Replacements in a nanobody against a Selenomonas DUF2922 protein

A tyrosine on a β-strand marks the site on this target, a DUF2922 domain-containing protein from Selenomonas. The binder is a nanobody, numbered sequentially along its chain rather than by an antibody scheme. All structures and binding changes here are computed from modelled interfaces, not measured.

Target: MKTLKMVFTLEAGGNITYSLNDPKEGLTRKEVTDVMQTMLDKKAVESAGEIATAIKDAYIYDASRLELE

Starting nanobody: DVQLVESGGGLVQPGGSLRLSCAASGRTISDYAMGWFRQAPGKEREFVVAITWSGGTMDAVSLEGRFTISRDNAKNTVYLQINSLRPEDTAVYYCASSLRPDSLLLALRELYAYWGQGTLVTVSS

In silico complex, binder last:
């Protein structure tokens, strides 16, 4: 299963991460970081009253289950 | 007219579970993104979880997977399953429907054109 991870840096130095499961195929880094920048510009990313100030990382996490027996 | 009606809120103890429902009329929910937001007293309305028109879901990792969105297209209804409830989950929960069918901006309140009236979830301490 593929999951898009969007990681932001908070003002005090911690992180907040959003996960999108089953992202569309063919997502590019530019598409994702443009969205993340829009979220920052709109101050839409916060945790416990602390606002995100920067993009830290964006990546696809791809994991699968191994069959047993 | 697009209407979203939330239900299923109530008083629960820490560690409990609730399933919220959002019945939609005036649009077919599978054509849009649907989201859940919540607002605790004195705070801004914050993103909880969303589902895209194609069925992908987004959540904040800080919620530790405790919030799961699903939908039943035949009933035109979206659900929020909340597990392992904590006192800090106390809030009014809002269902919302997007203006456009596809976007990665699912956590952005401005994506959503239609909102329900909310259902109160109270987690006793």
């Amino acid at each position: 299963m593929k999951t898009l991870k969007m990681v932001f840096t908070l003002e005090a130095g911690g992180n907040i991460t959003y996960s999108l499961n089953d992202p569309k195929e063919g997502l590019t880094r530019k598409e994702v970081t443009d969205v993340m920048q829009t979220m920052l510009d709109k101050k839409a990313v916060e945790s416990a009253g602390e606002i995100a100030t920067a993009i830290k990382d964006a990546y696809i996490y791809d994991a699968s289950r191994l069959e047993l027996e | 007219d697009v209407q979203l009606v939330e239900s299923g809120g109530g008083l629960v103890q820490p560690g409990g579970s609730l399933r919220l429902s959002c019945a939609a009329s005036g649009r077919t929910i599978s054509d849009y993104a649907m989201g859940w937001f919540r607002q605790a007293p004195g705070k801004e309305r914050e993103f909880v979880v969303a589902i895209t028109w194609s069925g992908g879901t987004m959540d904040a990792v800080s919620l530790e997977g405790r919030f799961t969105i699903s939908r039943d297209n035949a009933k035109n209804t979206v659900y929020l399953q909340i597990n392992s409830l904590r006192p800090e989950d106390t809030a009014v929960y809002y269902c919302a429907s997007s203006l456009r069918p596809d976007s990665l901006l699912l956590a952005l309140r401005e994506l959503y054109a239609y909102w329900g009236q909310g259902t109160l979830v109270t987690v006793s301490s």

At the start, binder T57, D59 and V61 pair backbone to backbone with target N21, S19 and T17. The tyrosine, target Y18, touches binder F47, A60 and A107, while CDR3 leucines lie against a neighbouring helix. Each variant is made from the reference, the best design so far, and compared with it.

1. G56H replaces a CDR2 glycine that only grazes target L20, N21 and D22. The variant ranks lower. It has no reliable modelled pose, so contacts cannot explain the result, though a stiff ring may fit poorly here.

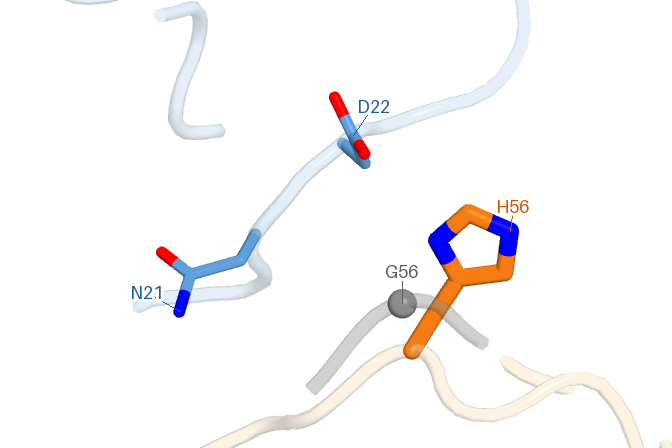
G56H near target N21 and D22, with the old side chain gray, the new one orange and target residues blue. Only one of the repeated predictions is pictured each time, with dashes for its possible hydrogen bonds; a bond that most other predictions lack is treated as absent in the text.

2. D102N and R109L change CDR3 residues that have no consistent contact with the target. Predicted binding is weaker. The model settles on no dependable pose, and the effects of the two replacements cannot be separated.

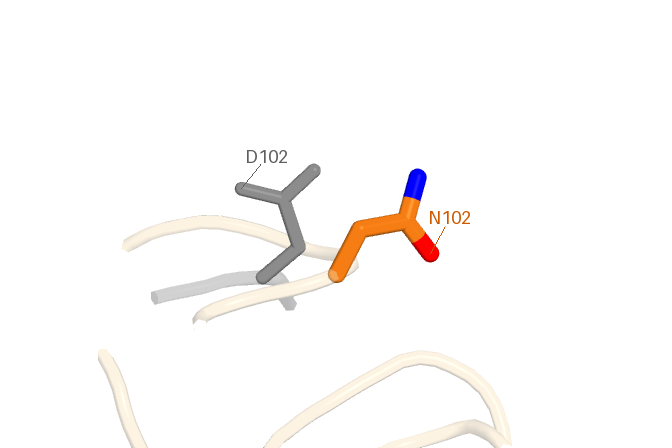
D102N, with no target residue close enough to draw.

3. G56Q returns to the glycine that brushes target L20, N21 and D22. The variant comes out far ahead in the prediction and becomes the reference. Q56 hydrogen-bonds to the backbone of target D22, and elsewhere binder E46 gains a hydrogen bond to the backbone of target A48. A flexible amide probably reaches a partner that glycine cannot and that histidine is poorly shaped to meet.

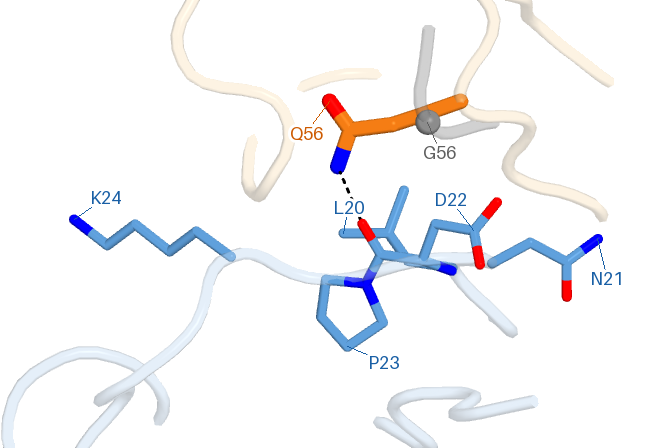
G56Q with target L20, N21, D22, P23 and K24.

4. L108Y replaces a CDR3 leucine resting on target K42. It is predicted to boost binding and is carried forward. Y108 keeps that contact and also meets target M39 and A44. The broad ring likely covers more of the nonpolar surface at the helix end, including the hydrocarbon stem of the lysine.

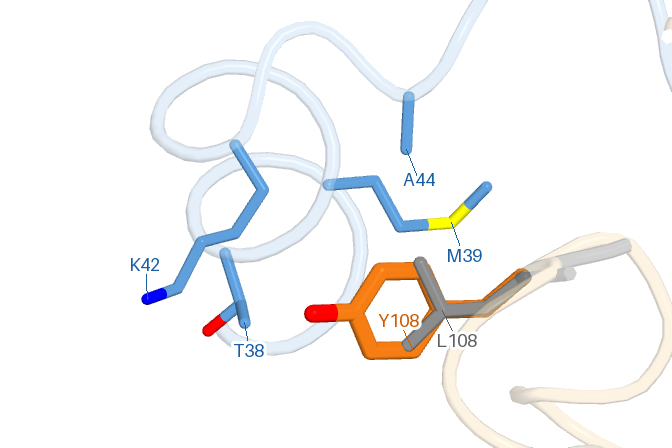
L108Y with target T38, M39, K42 and A44.

5. Y108S puts a small polar residue where the ring touches target M39, K42 and A44. Predicted binding is much weaker, and Y108 stays. Serine retains only the M39 contact. Since it also carries a hydroxyl, the loss suggests that tyrosine's bulk is what counts.

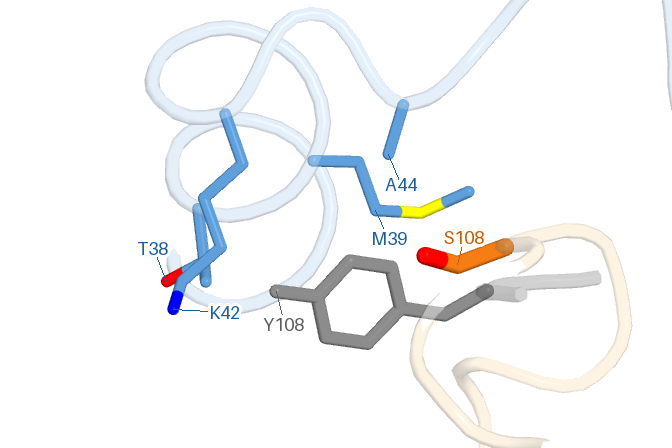
Y108S with target T38, M39, K42 and A44.

6. L104M changes the CDR3 leucine nestled against target L27, V32 and V35. The variant ranks far lower. M104 still touches the valines but loses L27, and binder Y108 loses target M39. Both side chains are hydrophobic, so leucine's compact, branched shape probably fits this hollow better.

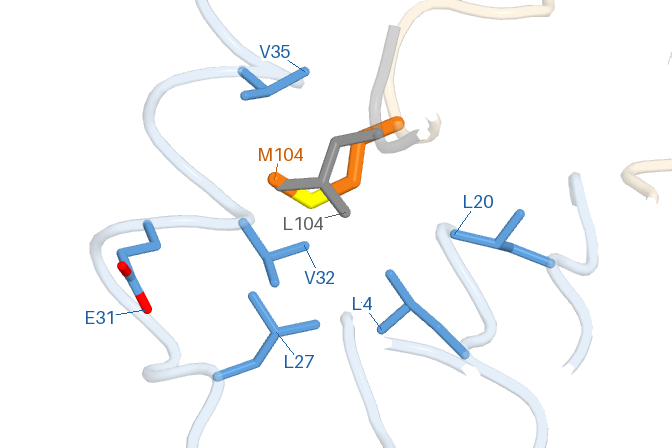
L104M with target L4, L20, L27, E31, V32 and V35.

7. S103P replaces a CDR3 serine lying against target L20. The prediction is essentially unchanged, and the reference keeps its serine. Proline makes the same contact, which suggests that the loop tolerates its rigid backbone and has little need of the hydroxyl.

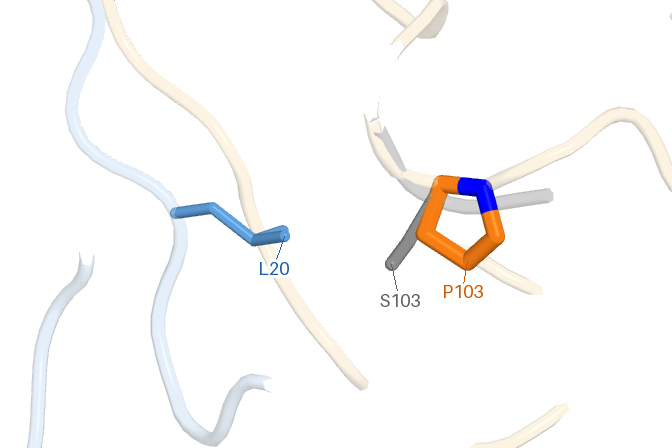
S103P beside target L20.

8. L105Y replaces a CDR3 leucine that sits on target V35 in the helix. The variant is predicted to bind better and becomes the reference. Y105 also sits on V35, so the contacts do not explain the gain. A ring with a polar tip may suit a partly exposed position.

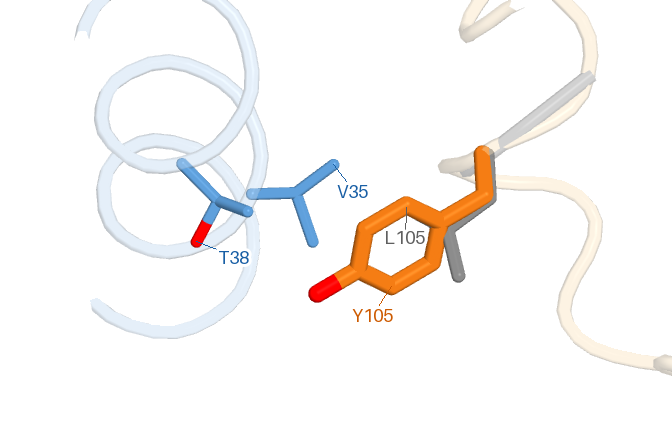
L105Y with target V35 and T38.

9. L99P alters a CDR3 leucine with no lasting target contact. It ranks about level with the reference and is not kept. P99 also stays clear of the target, which probably explains the indifference, although binder R109 picks up a contact with target A44.

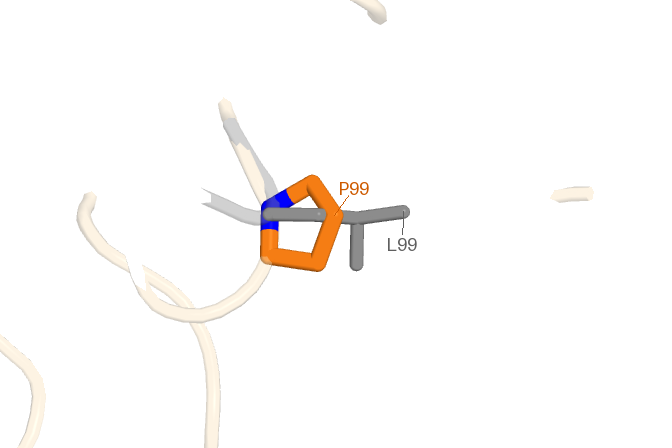
L99P, with no target residue near enough to show.

10. L104P puts proline in place of the leucine touching target L27, V32 and V35. The variant falls far behind in the prediction, and no trustworthy pose emerges. Proline is probably too short to fill the hollow and may also distort the loop.

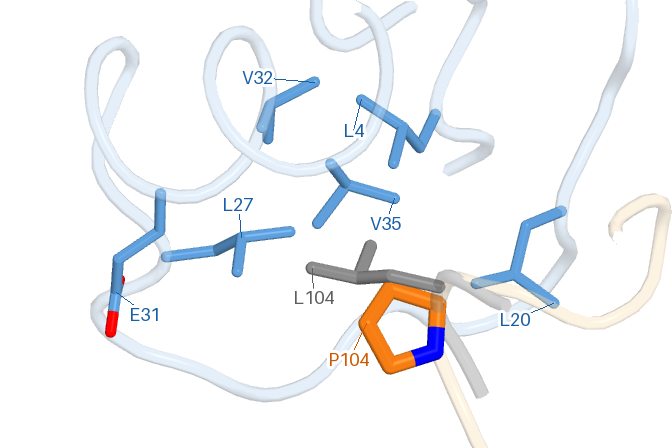
L104P with target L4, L20, L27, E31, V32 and V35.

11. Y105F removes the hydroxyl from the ring on target V35. It is predicted to diminish binding. F105 touches target V35, T38 and M39, but binder Y108 loses target T38, and binder R109 loses a hydrogen bond to the backbone of target K43. The hydroxyl has no identified partner; it may favor a ring position that leaves these neighbours well seated.

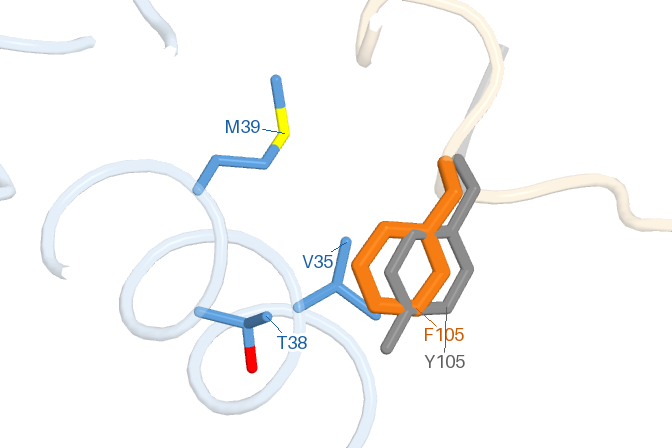
Y105F with target V35, T38 and M39.

12. L106F enlarges a CDR3 leucine that just skims target L20. The variant is predicted to bind much worse. Without a credible pose the cause is uncertain, but the ring may crowd the interface or disturb the fold of the loop.

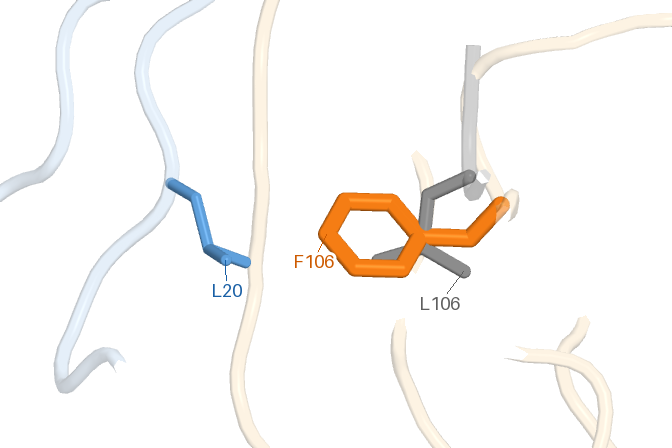
L106F near target L20, with the variant laid onto the reference pose.

13. T57S and M58P change adjacent CDR2 residues. T57 hydrogen-bonds to target N21, including backbone to backbone, and M58 lies on target Y18 and L20. The pair ranks far lower and yields no reliable pose. Proline could disrupt the strand pairing and give up methionine's packing, but this variant alone cannot assign the loss.

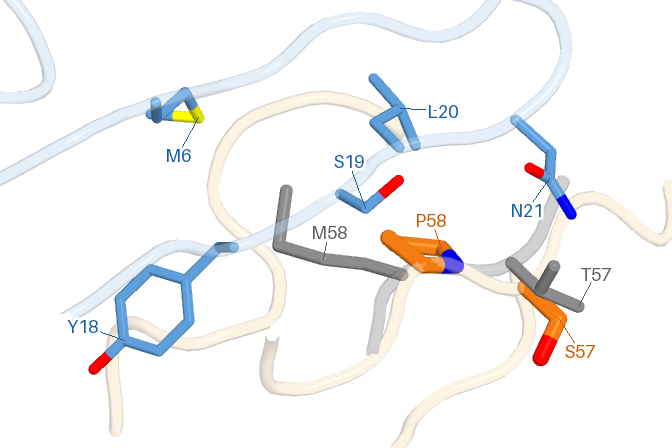
T57S and M58P, laid onto the reference pose, with target M6, Y18, S19, L20 and N21.

14. A107K puts a long, charged side chain in place of the CDR3 alanine against target Y18. Predicted binding is far weaker, and the pose is unresolved. Lysine probably finds neither room nor a partner for its charge in this tight, nonpolar spot.

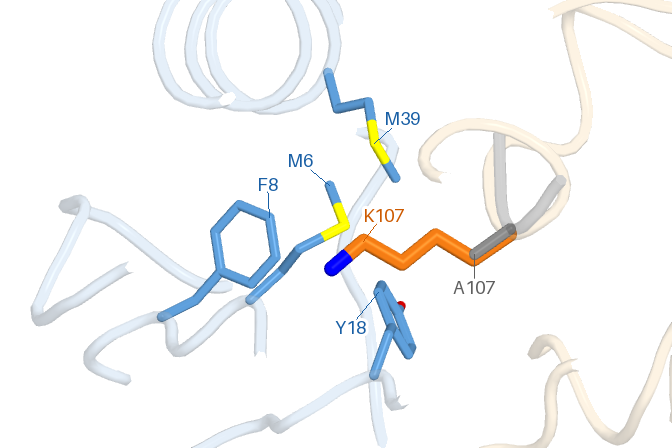
A107K, laid onto the reference pose, with target M6, F8, Y18 and M39.

15. T57S, now alone, removes a methyl group from the residue hydrogen-bonded to target N21. The variant roughly ties in the prediction, and T57 stays. Serine preserves both the backbone pairing and the other bonding to N21. The methyl seems dispensable, which points to M58P as the likely cause of the loss in variant 13.

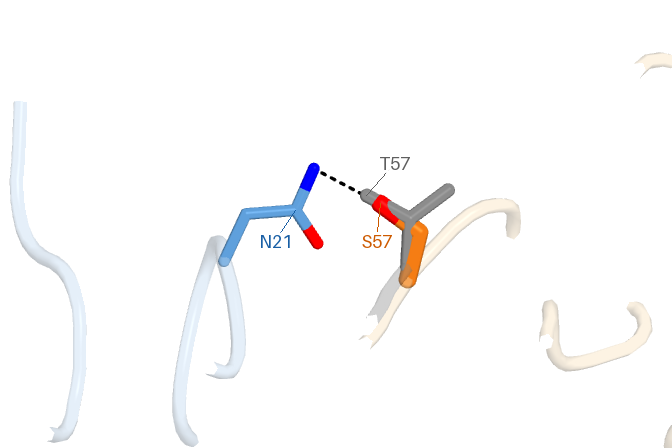
T57S beside target N21.

16. D59L and S103P are made together. In CDR2, D59 pairs with the backbone of target S19; in CDR3, S103 touches target L20. The variant comes out ahead in the prediction, and both replacements enter the reference. Both contacts persist. Binder Q56 gains a hydrogen bond to the backbone of target N21 and binder V61 now touches target S19, while binder T57 gives up a bond to N21. S103P was neutral on an earlier reference, hinting that shedding the charge at 59 helps, but D59L is not tested alone.

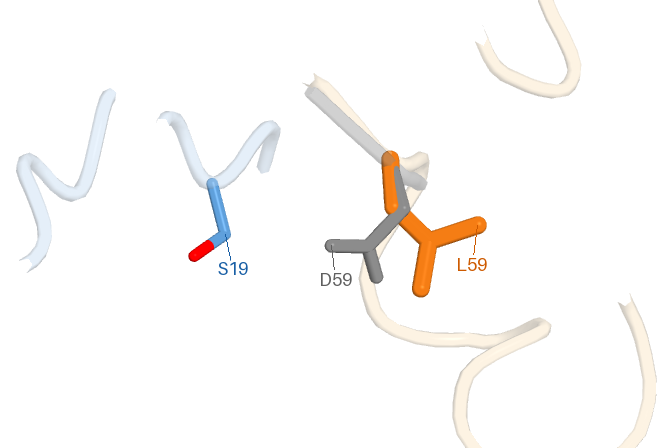
D59L beside target S19.

17. L104R introduces a charge at the leucine now touching target L27, E31 and V35. The variant ranks lower and is dropped. R104 keeps L27 and V35 and hydrogen-bonds to the backbone of E31, without forming a salt bridge. That bond apparently cannot make up for leucine's nonpolar fit.

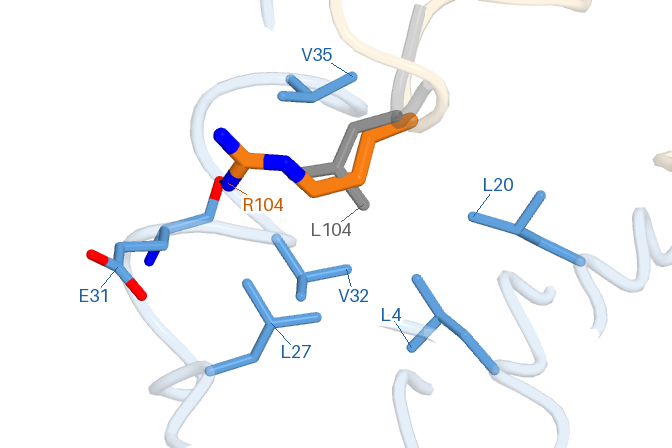
L104R with target L4, L20, L27, E31, V32 and V35.

18. Y105V shrinks the tyrosine that now rests on target V35 and T38. It is predicted to bind worse. Valine reaches only V35, and, as with phenylalanine, binder Y108 loses target T38 and binder R109 loses its bond to target K43. Both the reach and the polar tip of tyrosine seem to matter.

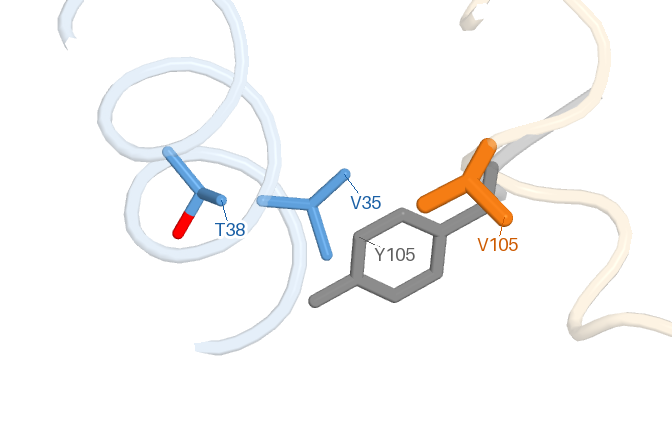
Y105V with target V35 and T38.

The best design overall is variant 16, which carries G56Q, D59L, S103P, L105Y and L108Y. Its modelled interface is confident, and it ranks far above the starting nanobody.

Final nanobody: DVQLVESGGGLVQPGGSLRLSCAASGRTISDYAMGWFRQAPGKEREFVVAITWSGQTMLAVSLEGRFTISRDNAKNTVYLQINSLRPEDTAVYYCASSLRPDPLYLAYRELYAYWGQGTLVTVSS

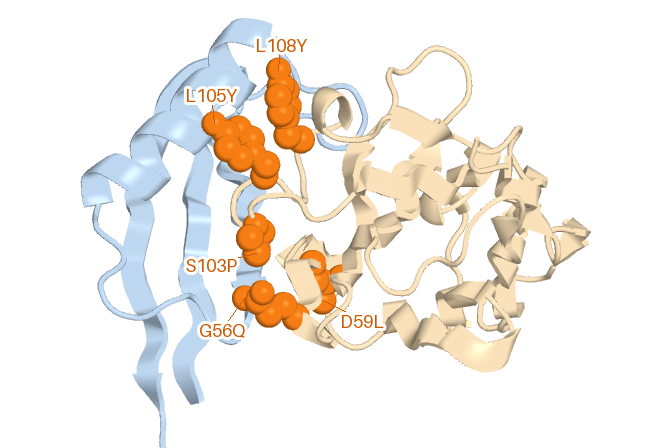
The final complex, with the target pale blue, the binder pale orange and side chains that differ from the start as orange spheres.

The predictions favor a binder that pairs with the target strand from T17 to N21 and covers the adjacent hydrophobic surface. Binder positions 57, 59 and 61 supply the backbone pairing, with threonine or serine serving at 57. Glutamine at 56 extends the hydrogen bonding to the backbone of target N21 and D22. Binder M58 lies on target Y18 and L20, and a small alanine at 107 fits against Y18. Leucine at 59 and proline at 103 are favored as a pair.

Along the helix, the predictions favor leucine at binder 104 against target L27 and V35, tyrosine at 105 over V35 and T38, and tyrosine at 108 across T38, M39, K42 and A44. At the rim of the final model, binder R109 hydrogen-bonds to the backbone of target K43 and forms a salt bridge with target E46, though its contribution is never isolated.

The predictions disfavor histidine at binder 56, methionine, proline or arginine at 104, phenylalanine at 106, lysine at 107 and probably proline at 58. They also disfavor shrinking either added tyrosine, even by just the hydroxyl at 105.